Substitutions in a minibinder against a Bacillus MEDS domain-containing protein

The surface covered by the binder centered on a cluster of aromatic side chains, flanked by glycine-containing loops and a rim of charged residues. It belonged to a MEDS domain-containing protein from an unclassified Bacillus, and the sequence shown may be one domain of that protein. All structures and binding effects described here were computed, and none is an experimental finding.

Target sequence: MEKKVIKEIGNLAKGHLFYNTYNADQYINNLISFIEGGLRQEHFCLIIENDRLWLKIKKRLTELFSAKQLERVIHMNNFDFYFSTGEFHVEAIVNYFSKTLSPFLSNNLGIRTWAHVEWGNGMDMTGKIKEFEQKAEEAVTSMNILAVCAYDEVRLNETMRKALLQTHTFYLSDKHD

Starting binder, 79 residues: MSNIEKFFKLASEIARSSGKVDEEVLKKAFIRLIRIYKRIKKNGEADEENLKQQLRFLLVGVFEDEEDESYKELYKLIE

The two are predicted to dock like this:
Amino acid sequence: MEKKVIKEIGNLAKGHLFYNTYNADQYINNLISFIEGGLRQEHFCLIIENDRLWLKIKKRLTELFSAKQLERVIHMNNFDFYFSTGEFHVEAIVNYFSKTLSPFLSNNLGIRTWAHVEWGNGMDMTGKIKEFEQKAEEAVTSMNILAVCAYDEVRLNETMRKALLQTHTFYLSDKHD
Amino acid sequence: MSNIEKFFKLASEIARSSGKVDEEVLKKAFIRLIRIYKRIKKNGEADEENLKQQLRFLLVGVFEDEEDESYKELYKLIE
Repeated sequence: MEKKVIKEIGNLAKGHLFYNTYNADQYINNLISFIEGGLRQEHFCLIIENDRLWLKIKKRLTELFSAKQLERVIHMNNFDFYFSTGEFHVEAIVNYFSKTLSPFLSNNLGIRTWAHVEWGNGMDMTGKIKEFEQKAEEAVTSMNILAVCAYDEVRLNETMRKALLQTHTFYLSDKHD
Repeated sequence: MSNIEKFFKLASEIARSSGKVDEEVLKKAFIRLIRIYKRIKKNGEADEENLKQQLRFLLVGVFEDEEDESYKELYKLIE
């Protein structure tokens, strides 16, 4: 798979994007750009994010977009999403992702997804993340959508980083100051 | 309701309450969740590692970073 490094997300229409983030302000700005681009392309935007950060983002969105526009922005809590079956189970998560998107796809409605993938310190998630993203790539390609997988840089080891680069067509990283 | 069902219900409530209630209320709820986890562990009711993964995931999502005093205290209690 050929990887494409991008500098901004707003005009991207489809693909599987690995976003390596370490700057909170840039994260929020990139998510807003993702939403703006989705609204302009008449896509629904599914945002899988923790509620603490989502409250900050939603406040910014209400300053930038109308209530009518924001009807196309859907939030799901990322704990609920990844543990919907009571454990981190790769096949179940990918199936739940596909089931969640199915109503949009079957009705020819554009949809794009942004998922903030988190885990606790001291957990070795290398194998699970590699397996998850390999299966997610298959699903994203089949559905022909834009799917952003955002990872906090501090939790990635070199093996994980390589696996993520191999399973995503697009790569985005925060800019150093 | 089973201990496992109580765990998942409370975990989801904590996840959805982040940013909406005082951190002290949230910390107390998390301590209740850890108590349920320890009961499940003692009784052999579920895979300990799966529940520990959920607790650690939840802790990161609920508290901003590992330098937070509530984060540190709760992390120790999980161990």

In the starting model, the binder's third helix laid F57 and L58 against the target's aromatic cluster, which included F79, Y82, F83 and W119. Its first helix reached target N77, F79, D80 and G86. Each trial altered the running best, initially this design, and was compared with it. All substitutions were in the binder.

In trial 1, R16I/Q53K was computed to be unfavorable. Binder R16 had formed a salt bridge with target D80, and binder Q53 had rested against target M123. The variant could not be placed reliably on the target. Isoleucine cannot keep the salt bridge, and lysine brings a charge toward a nonpolar neighbor, so either might have been responsible.

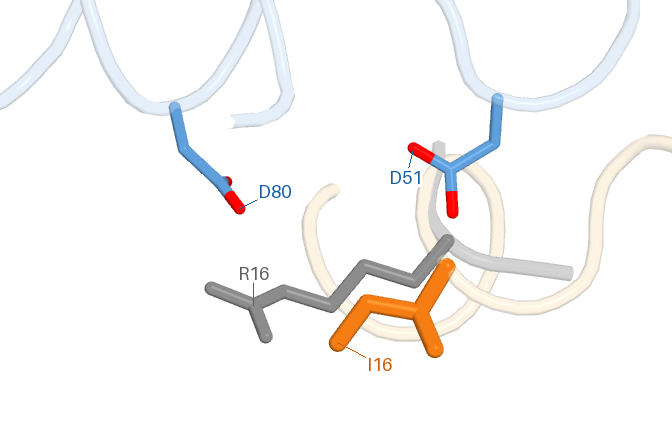
R16I overlaid on the earlier pose near target D51 and D80, with the old side chain gray, the new one orange and target residues blue. Here and below, any dashes link polar atoms that lie close in one sampled model; the text counts only contacts that most of the models share.

Trial 2, A15P, gave a predicted loss. Binder A15 had touched target F79 and hydrogen-bonded through its backbone to target N77, whereas the variant's position on the target was uncertain. Proline lacks an amide hydrogen and strains helices, so it probably disturbed this stretch of the first helix.

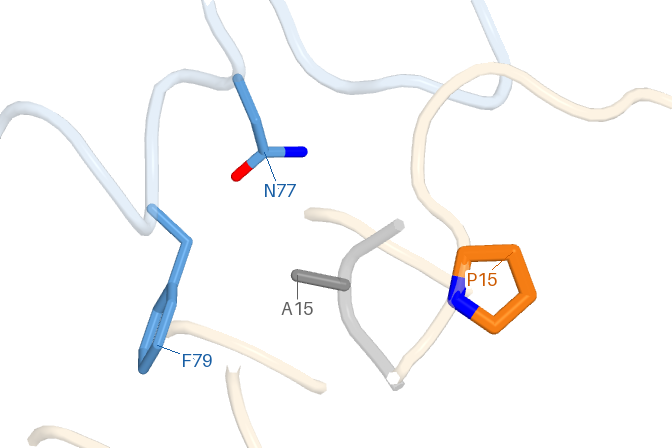
A15P overlaid on the earlier pose beside target N77 and F79.

Trial 3 introduced F8Q, for a large predicted gain. Binder F8 had lain against target G86, while glutamine only grazed target T85 and G86. Elsewhere, binder Q53 reached target F83, and binder V60 left target G120. These small changes did not explain so large an effect, although the polar loop edge may have suited glutamine better than a bulky ring. The variant became the running best.

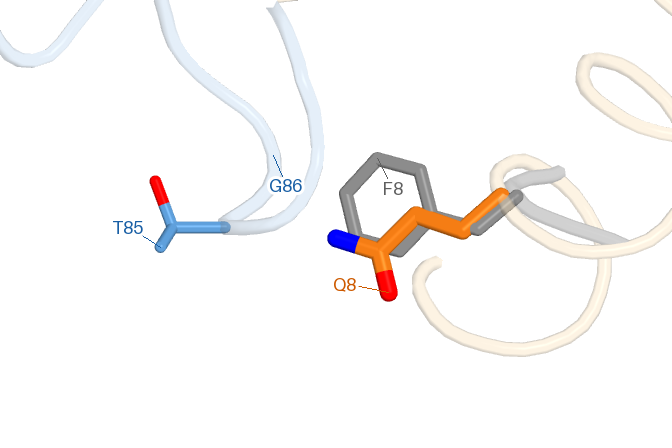
F8Q beside target T85 and G86.

E48V, in trial 4, was computed to be unfavorable. Neither side chain held a lasting contact with the target. Binder V62 gained a backbone hydrogen bond to target R52, and binder Q54 lost its packing against target G86. The cause may have been indirect, since valine supports a helix less well than glutamate.

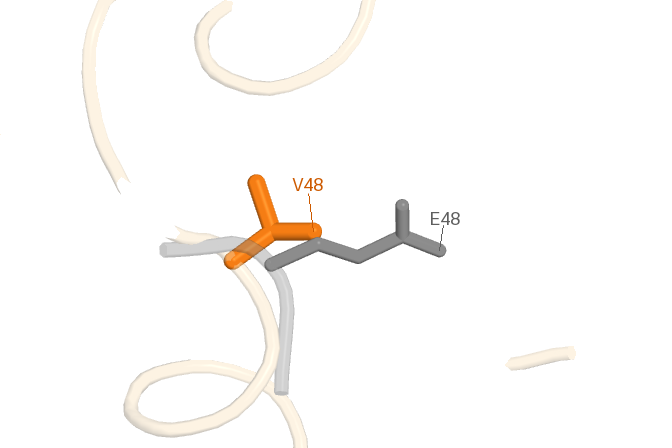
E48V, with no target residue near enough to be drawn.

Trial 5 combined R16D/E66H and produced a large predicted loss. Binder R16 had paired with target D80, and binder E66 had formed a salt bridge with target R155 and a hydrogen bond with target N121. No dependable bound arrangement emerged. Aspartate would be expected to repel D80, and histidine removes the charge that complemented R155, but the two effects could not be separated.

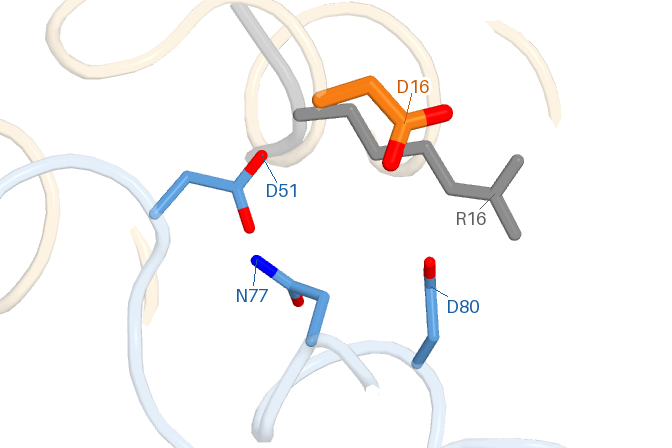
R16D overlaid on the earlier pose near target D51, N77 and D80.

With R56Y in trial 6, predicted binding was essentially unchanged. Tyrosine lay against target G120 and M123 just as arginine had, and binder V62 added a backbone hydrogen bond to target R52. The position apparently needed no positive charge to cover this loop. Arginine was retained.

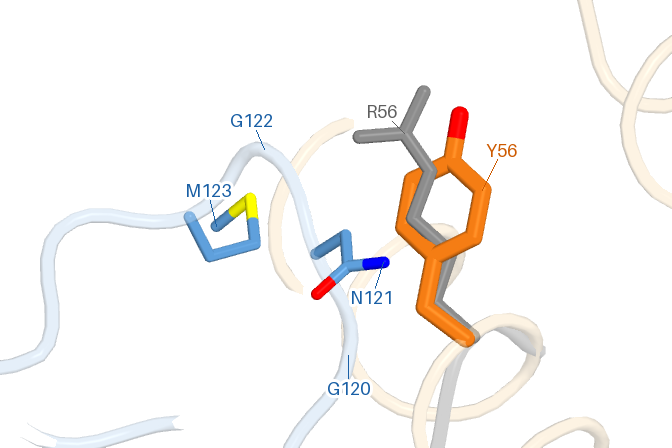
R56Y along target G120, N121, G122 and M123.

Trial 7 tested binder N50H, which came out as a predicted loss. Histidine preserved both the hydrogen bond and the packing that asparagine had made with target E87. Binder F57, however, lost contact with target Y82, suggesting that the larger ring slightly unsettled the helix on the aromatic cluster.

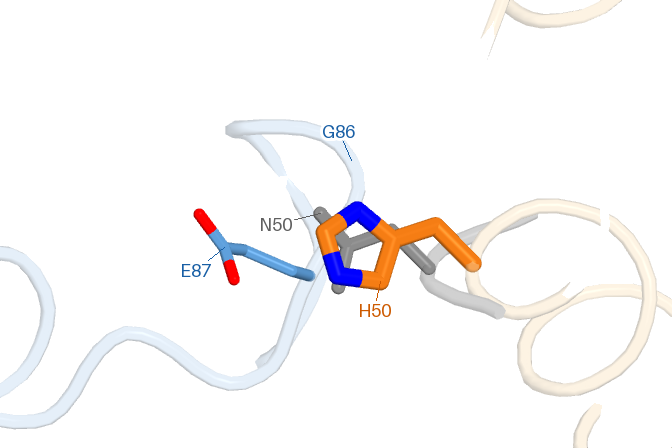
Binder N50H beside target G86 and E87.

In trial 8, G61S was computed to be favorable. Glycine had only brushed target N50, R52 and E118, whereas serine hydrogen-bonded to E118 and, through its backbone, to R52. Binder V62 also bonded to R52, binder V60 shifted from target E118 to G120, and binder Q54 lost its packing on target G86. A small hydroxyl side chain plausibly suited this polar recess, and the variant became the running best.

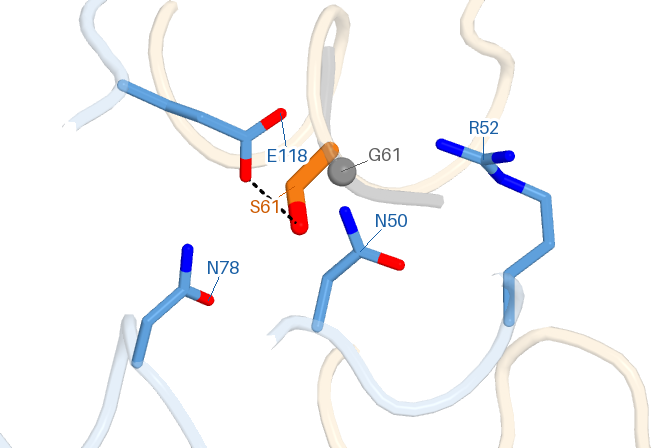
G61S among target N50, R52, N78 and E118.

Q53M/Y71V followed in trial 9 and brought a predicted gain. Binder Q53 had contacted target F83, M123 and M125. Methionine kept these and extended to target F88, W119 and K128, as might be expected of a flexible nonpolar chain in a largely hydrophobic pocket. Binder V71 gave up the tyrosine's hydrogen bond to target N121, and binder Y75 lost its bond to that residue too. New backbone-directed hydrogen bonds linked binder S18 to target R52 and binder N50 to target F88. The pocket offered a likely explanation, but neither substitution was tested alone. Both entered the running best.

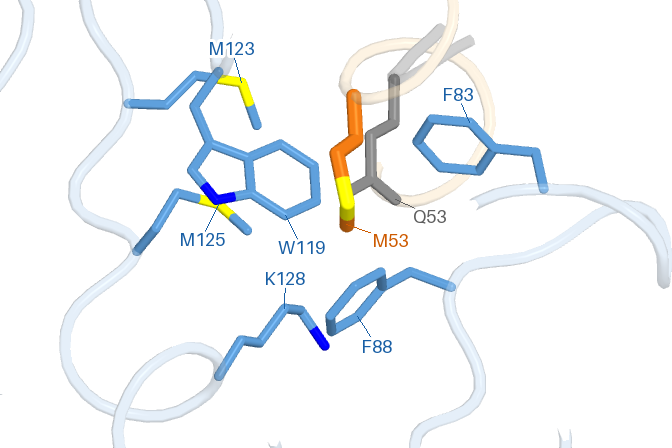
Q53M among target F83, F88, W119, M123, M125 and K128.

For Q8E/F57Y, trial 10 returned a large predicted loss. Binder Q8 had rested on target G86, and binder F57 had nestled among target N78, F79, Y82, F83, E118 and W119. The variant's placement was unreliable. An added hydroxyl may have been hard to bury in the cluster, or the new charge may have clashed with the acidic target surface nearby.

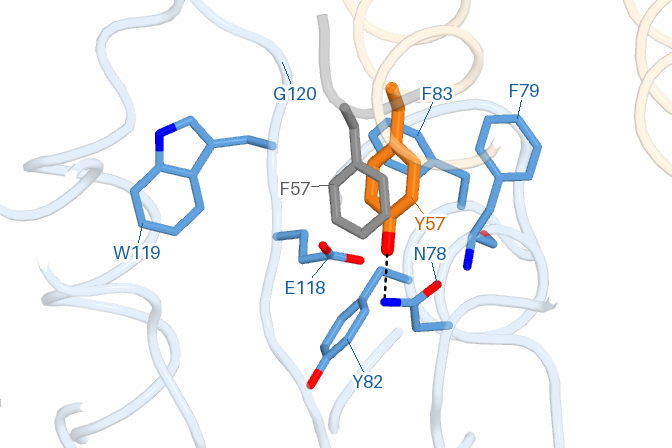
F57Y among target N78, F79, Y82, F83, E118, W119 and G120.

Trial 11 made the single substitution M53A, computed to be unfavorable. Of the pocket that methionine had occupied, alanine reached only target F83. The hydrogen bonds from binder S18 to target R52 and from binder N50 to target F88 also disappeared. This supported a real contribution from the long side chain at binder position 53.

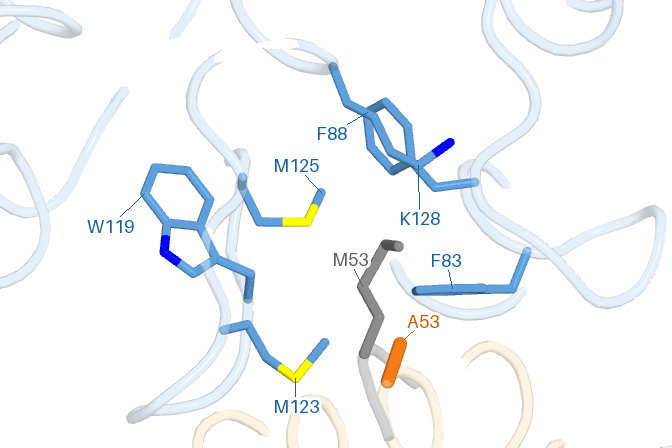
M53A beside target F83, F88, W119, M123, M125 and K128.

L58V/E66F, in trial 12, was computed to be strongly unfavorable. Valine did not maintain leucine's contact with target F79. Phenylalanine leaned on target N121 but lost glutamate's hydrogen bond there and its salt bridge to target R155. The binder shifted: its Q8, A11 and S12 lost their contacts, while its D22 and V25 met the target around D51, R52 and L55. Either substitution could have prompted the move.

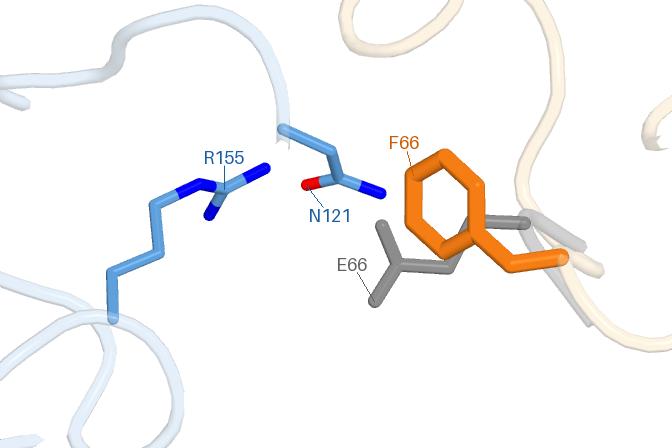
E66F near target N121 and R155.

Trial 13 paired M53S/L58F, with a large predicted loss. Serine scarcely reached target M123 in the pocket methionine had filled, and phenylalanine failed to keep leucine's contact with target F79. The binder again moved, releasing the contacts of its Q8, A11 and S12. An emptied pocket and an ill-fitting ring were both plausible causes.

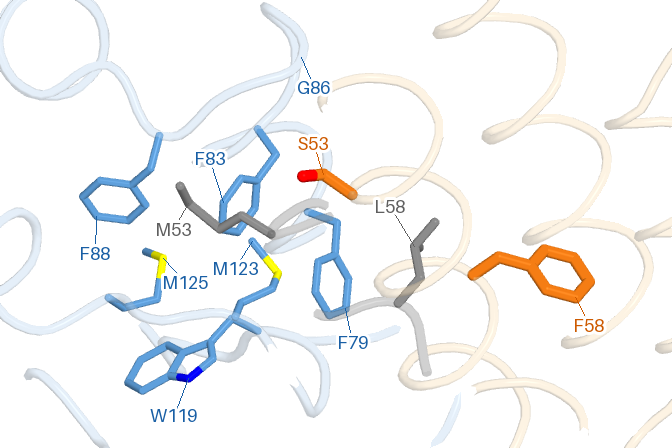
M53S/L58F near target F79, F83, G86, F88, W119, M123 and M125.

In trial 14, V62Y led to a predicted loss. Valine had only skimmed target R52. Tyrosine lay against target N50, N77 and F79 and made hydrogen bonds with target R52, N77, N78 and F79. Meanwhile, binder M53 and N50 both lost their contacts with target F88. The ring may have gained its local contacts at the expense of the fit farther along the helix.

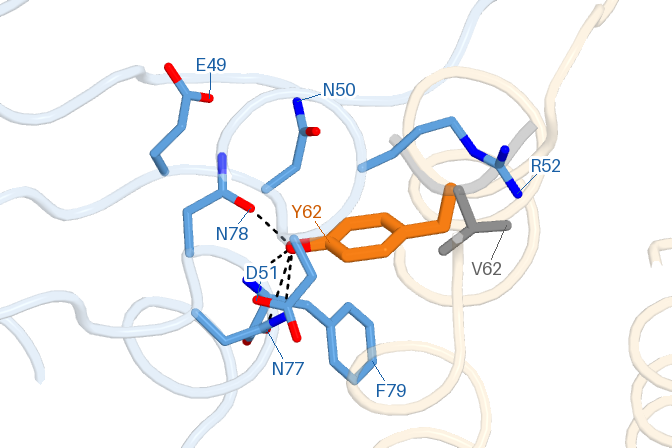
V62Y among target E49, N50, D51, R52, N77, N78 and F79.

L58Y alone, in trial 15, was computed to be strongly unfavorable. Leucine had sat against target F79, and with tyrosine no trustworthy complex was obtained. Together with the valine and phenylalanine variants, which carried other substitutions, this suggested that the site needed leucine's particular size and shape.

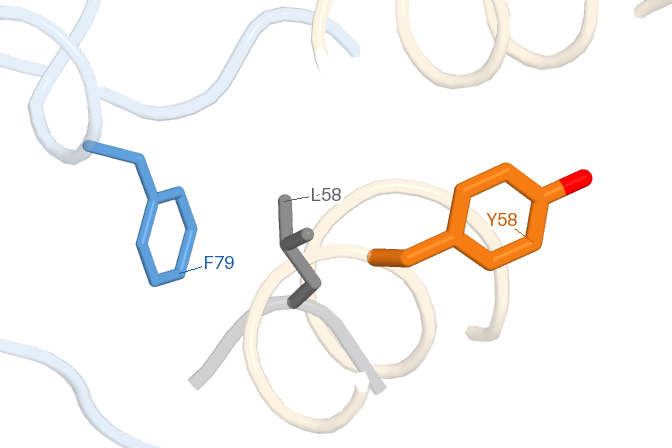
L58Y overlaid on the earlier pose beside target F79.

Trial 16, A11G, was computed to be about neutral. Removing the methyl group left only a faint contact with target F79, so this part of the packing seemed to contribute little. Alanine stayed in the running best.

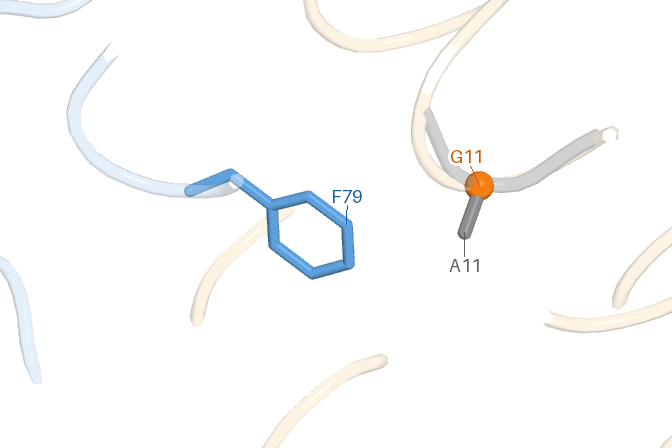
A11G beside target F79.

S61L in trial 17 caused a large predicted loss. Serine at this stage touched target E118 and made a backbone hydrogen bond to target R52. Leucine kept both and also pressed against target N50, N78 and F79, but binder Q8, S18 and N50 lost contacts with target G86, R52 and F88, respectively. The recess probably accommodated serine but was too tight or too polar for leucine.

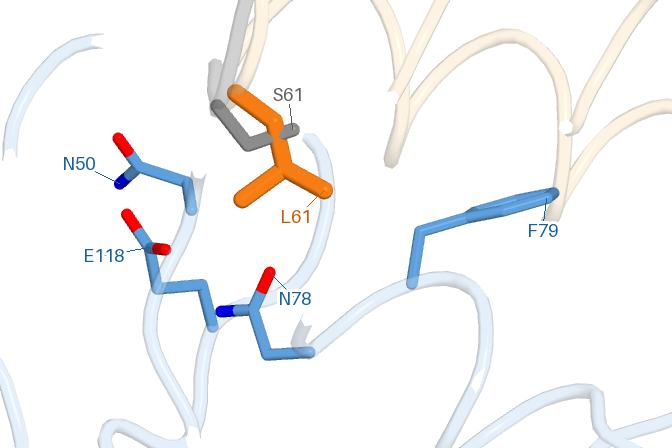
S61L among target N50, N78, F79 and E118.

Trial 18 examined Q54M and showed no appreciable predicted change. Methionine retained the contacts with target F79 and F83 and replaced glutamine's hydrogen bond to the target G86 backbone with nonpolar contact. Binder Q8 gained a bond to the target F83 backbone, while binder S18 and N50 lost theirs to target R52 and F88. The changes apparently balanced, and glutamine was kept.

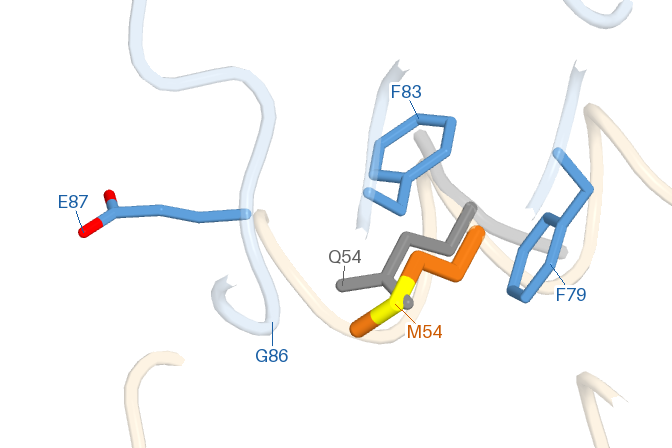
Q54M beside target F79, F83, G86 and E87.

The best design overall was that of trial 9, carrying F8Q/Q53M/G61S/Y71V. It showed a large predicted gain over the start, and its interface was modelled with confidence.

Final binder: MSNIEKFQKLASEIARSSGKVDEEVLKKAFIRLIRIYKRIKKNGEADEENLKMQLRFLLVSVFEDEEDESVKELYKLIE

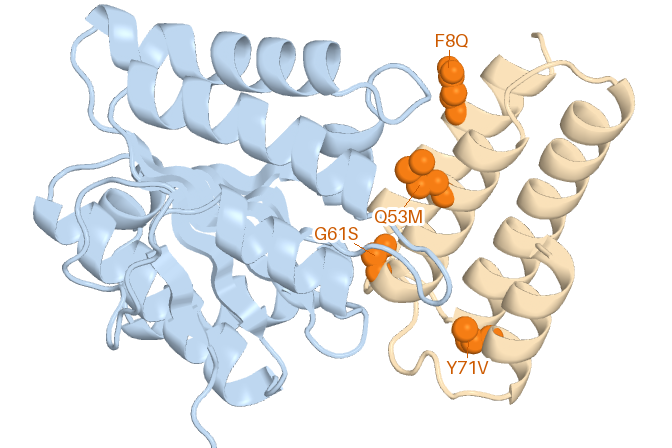
The final complex, with the target pale blue, the binder pale orange and side chains that differ from the start as orange spheres.

Overall, the predictions favored a closely fitted nonpolar core on the binder's third helix: a long, flexible methionine at 53 in the pocket around target F83, F88 and W119, and leucine at 58 against target F79. Phenylalanine at 57 sat in the aromatic cluster, although it was never varied alone. At the edges, they favored glutamine over phenylalanine at binder position 8, asparagine over histidine at 50, and a small polar serine at 61 near target R52 and E118. Binder R16 and E66 complemented target D80 and R155 and appeared worth keeping, though each was replaced only alongside another substitution. Binder positions 11, 54 and 56 tolerated the alternatives tried.

The predictions disfavored proline at binder position 15, valine at 48, a short side chain at 53, tyrosine at 58, and bulky residues at 61 or 62. At those last two positions, a larger side chain touched more of the target yet lowered predicted binding.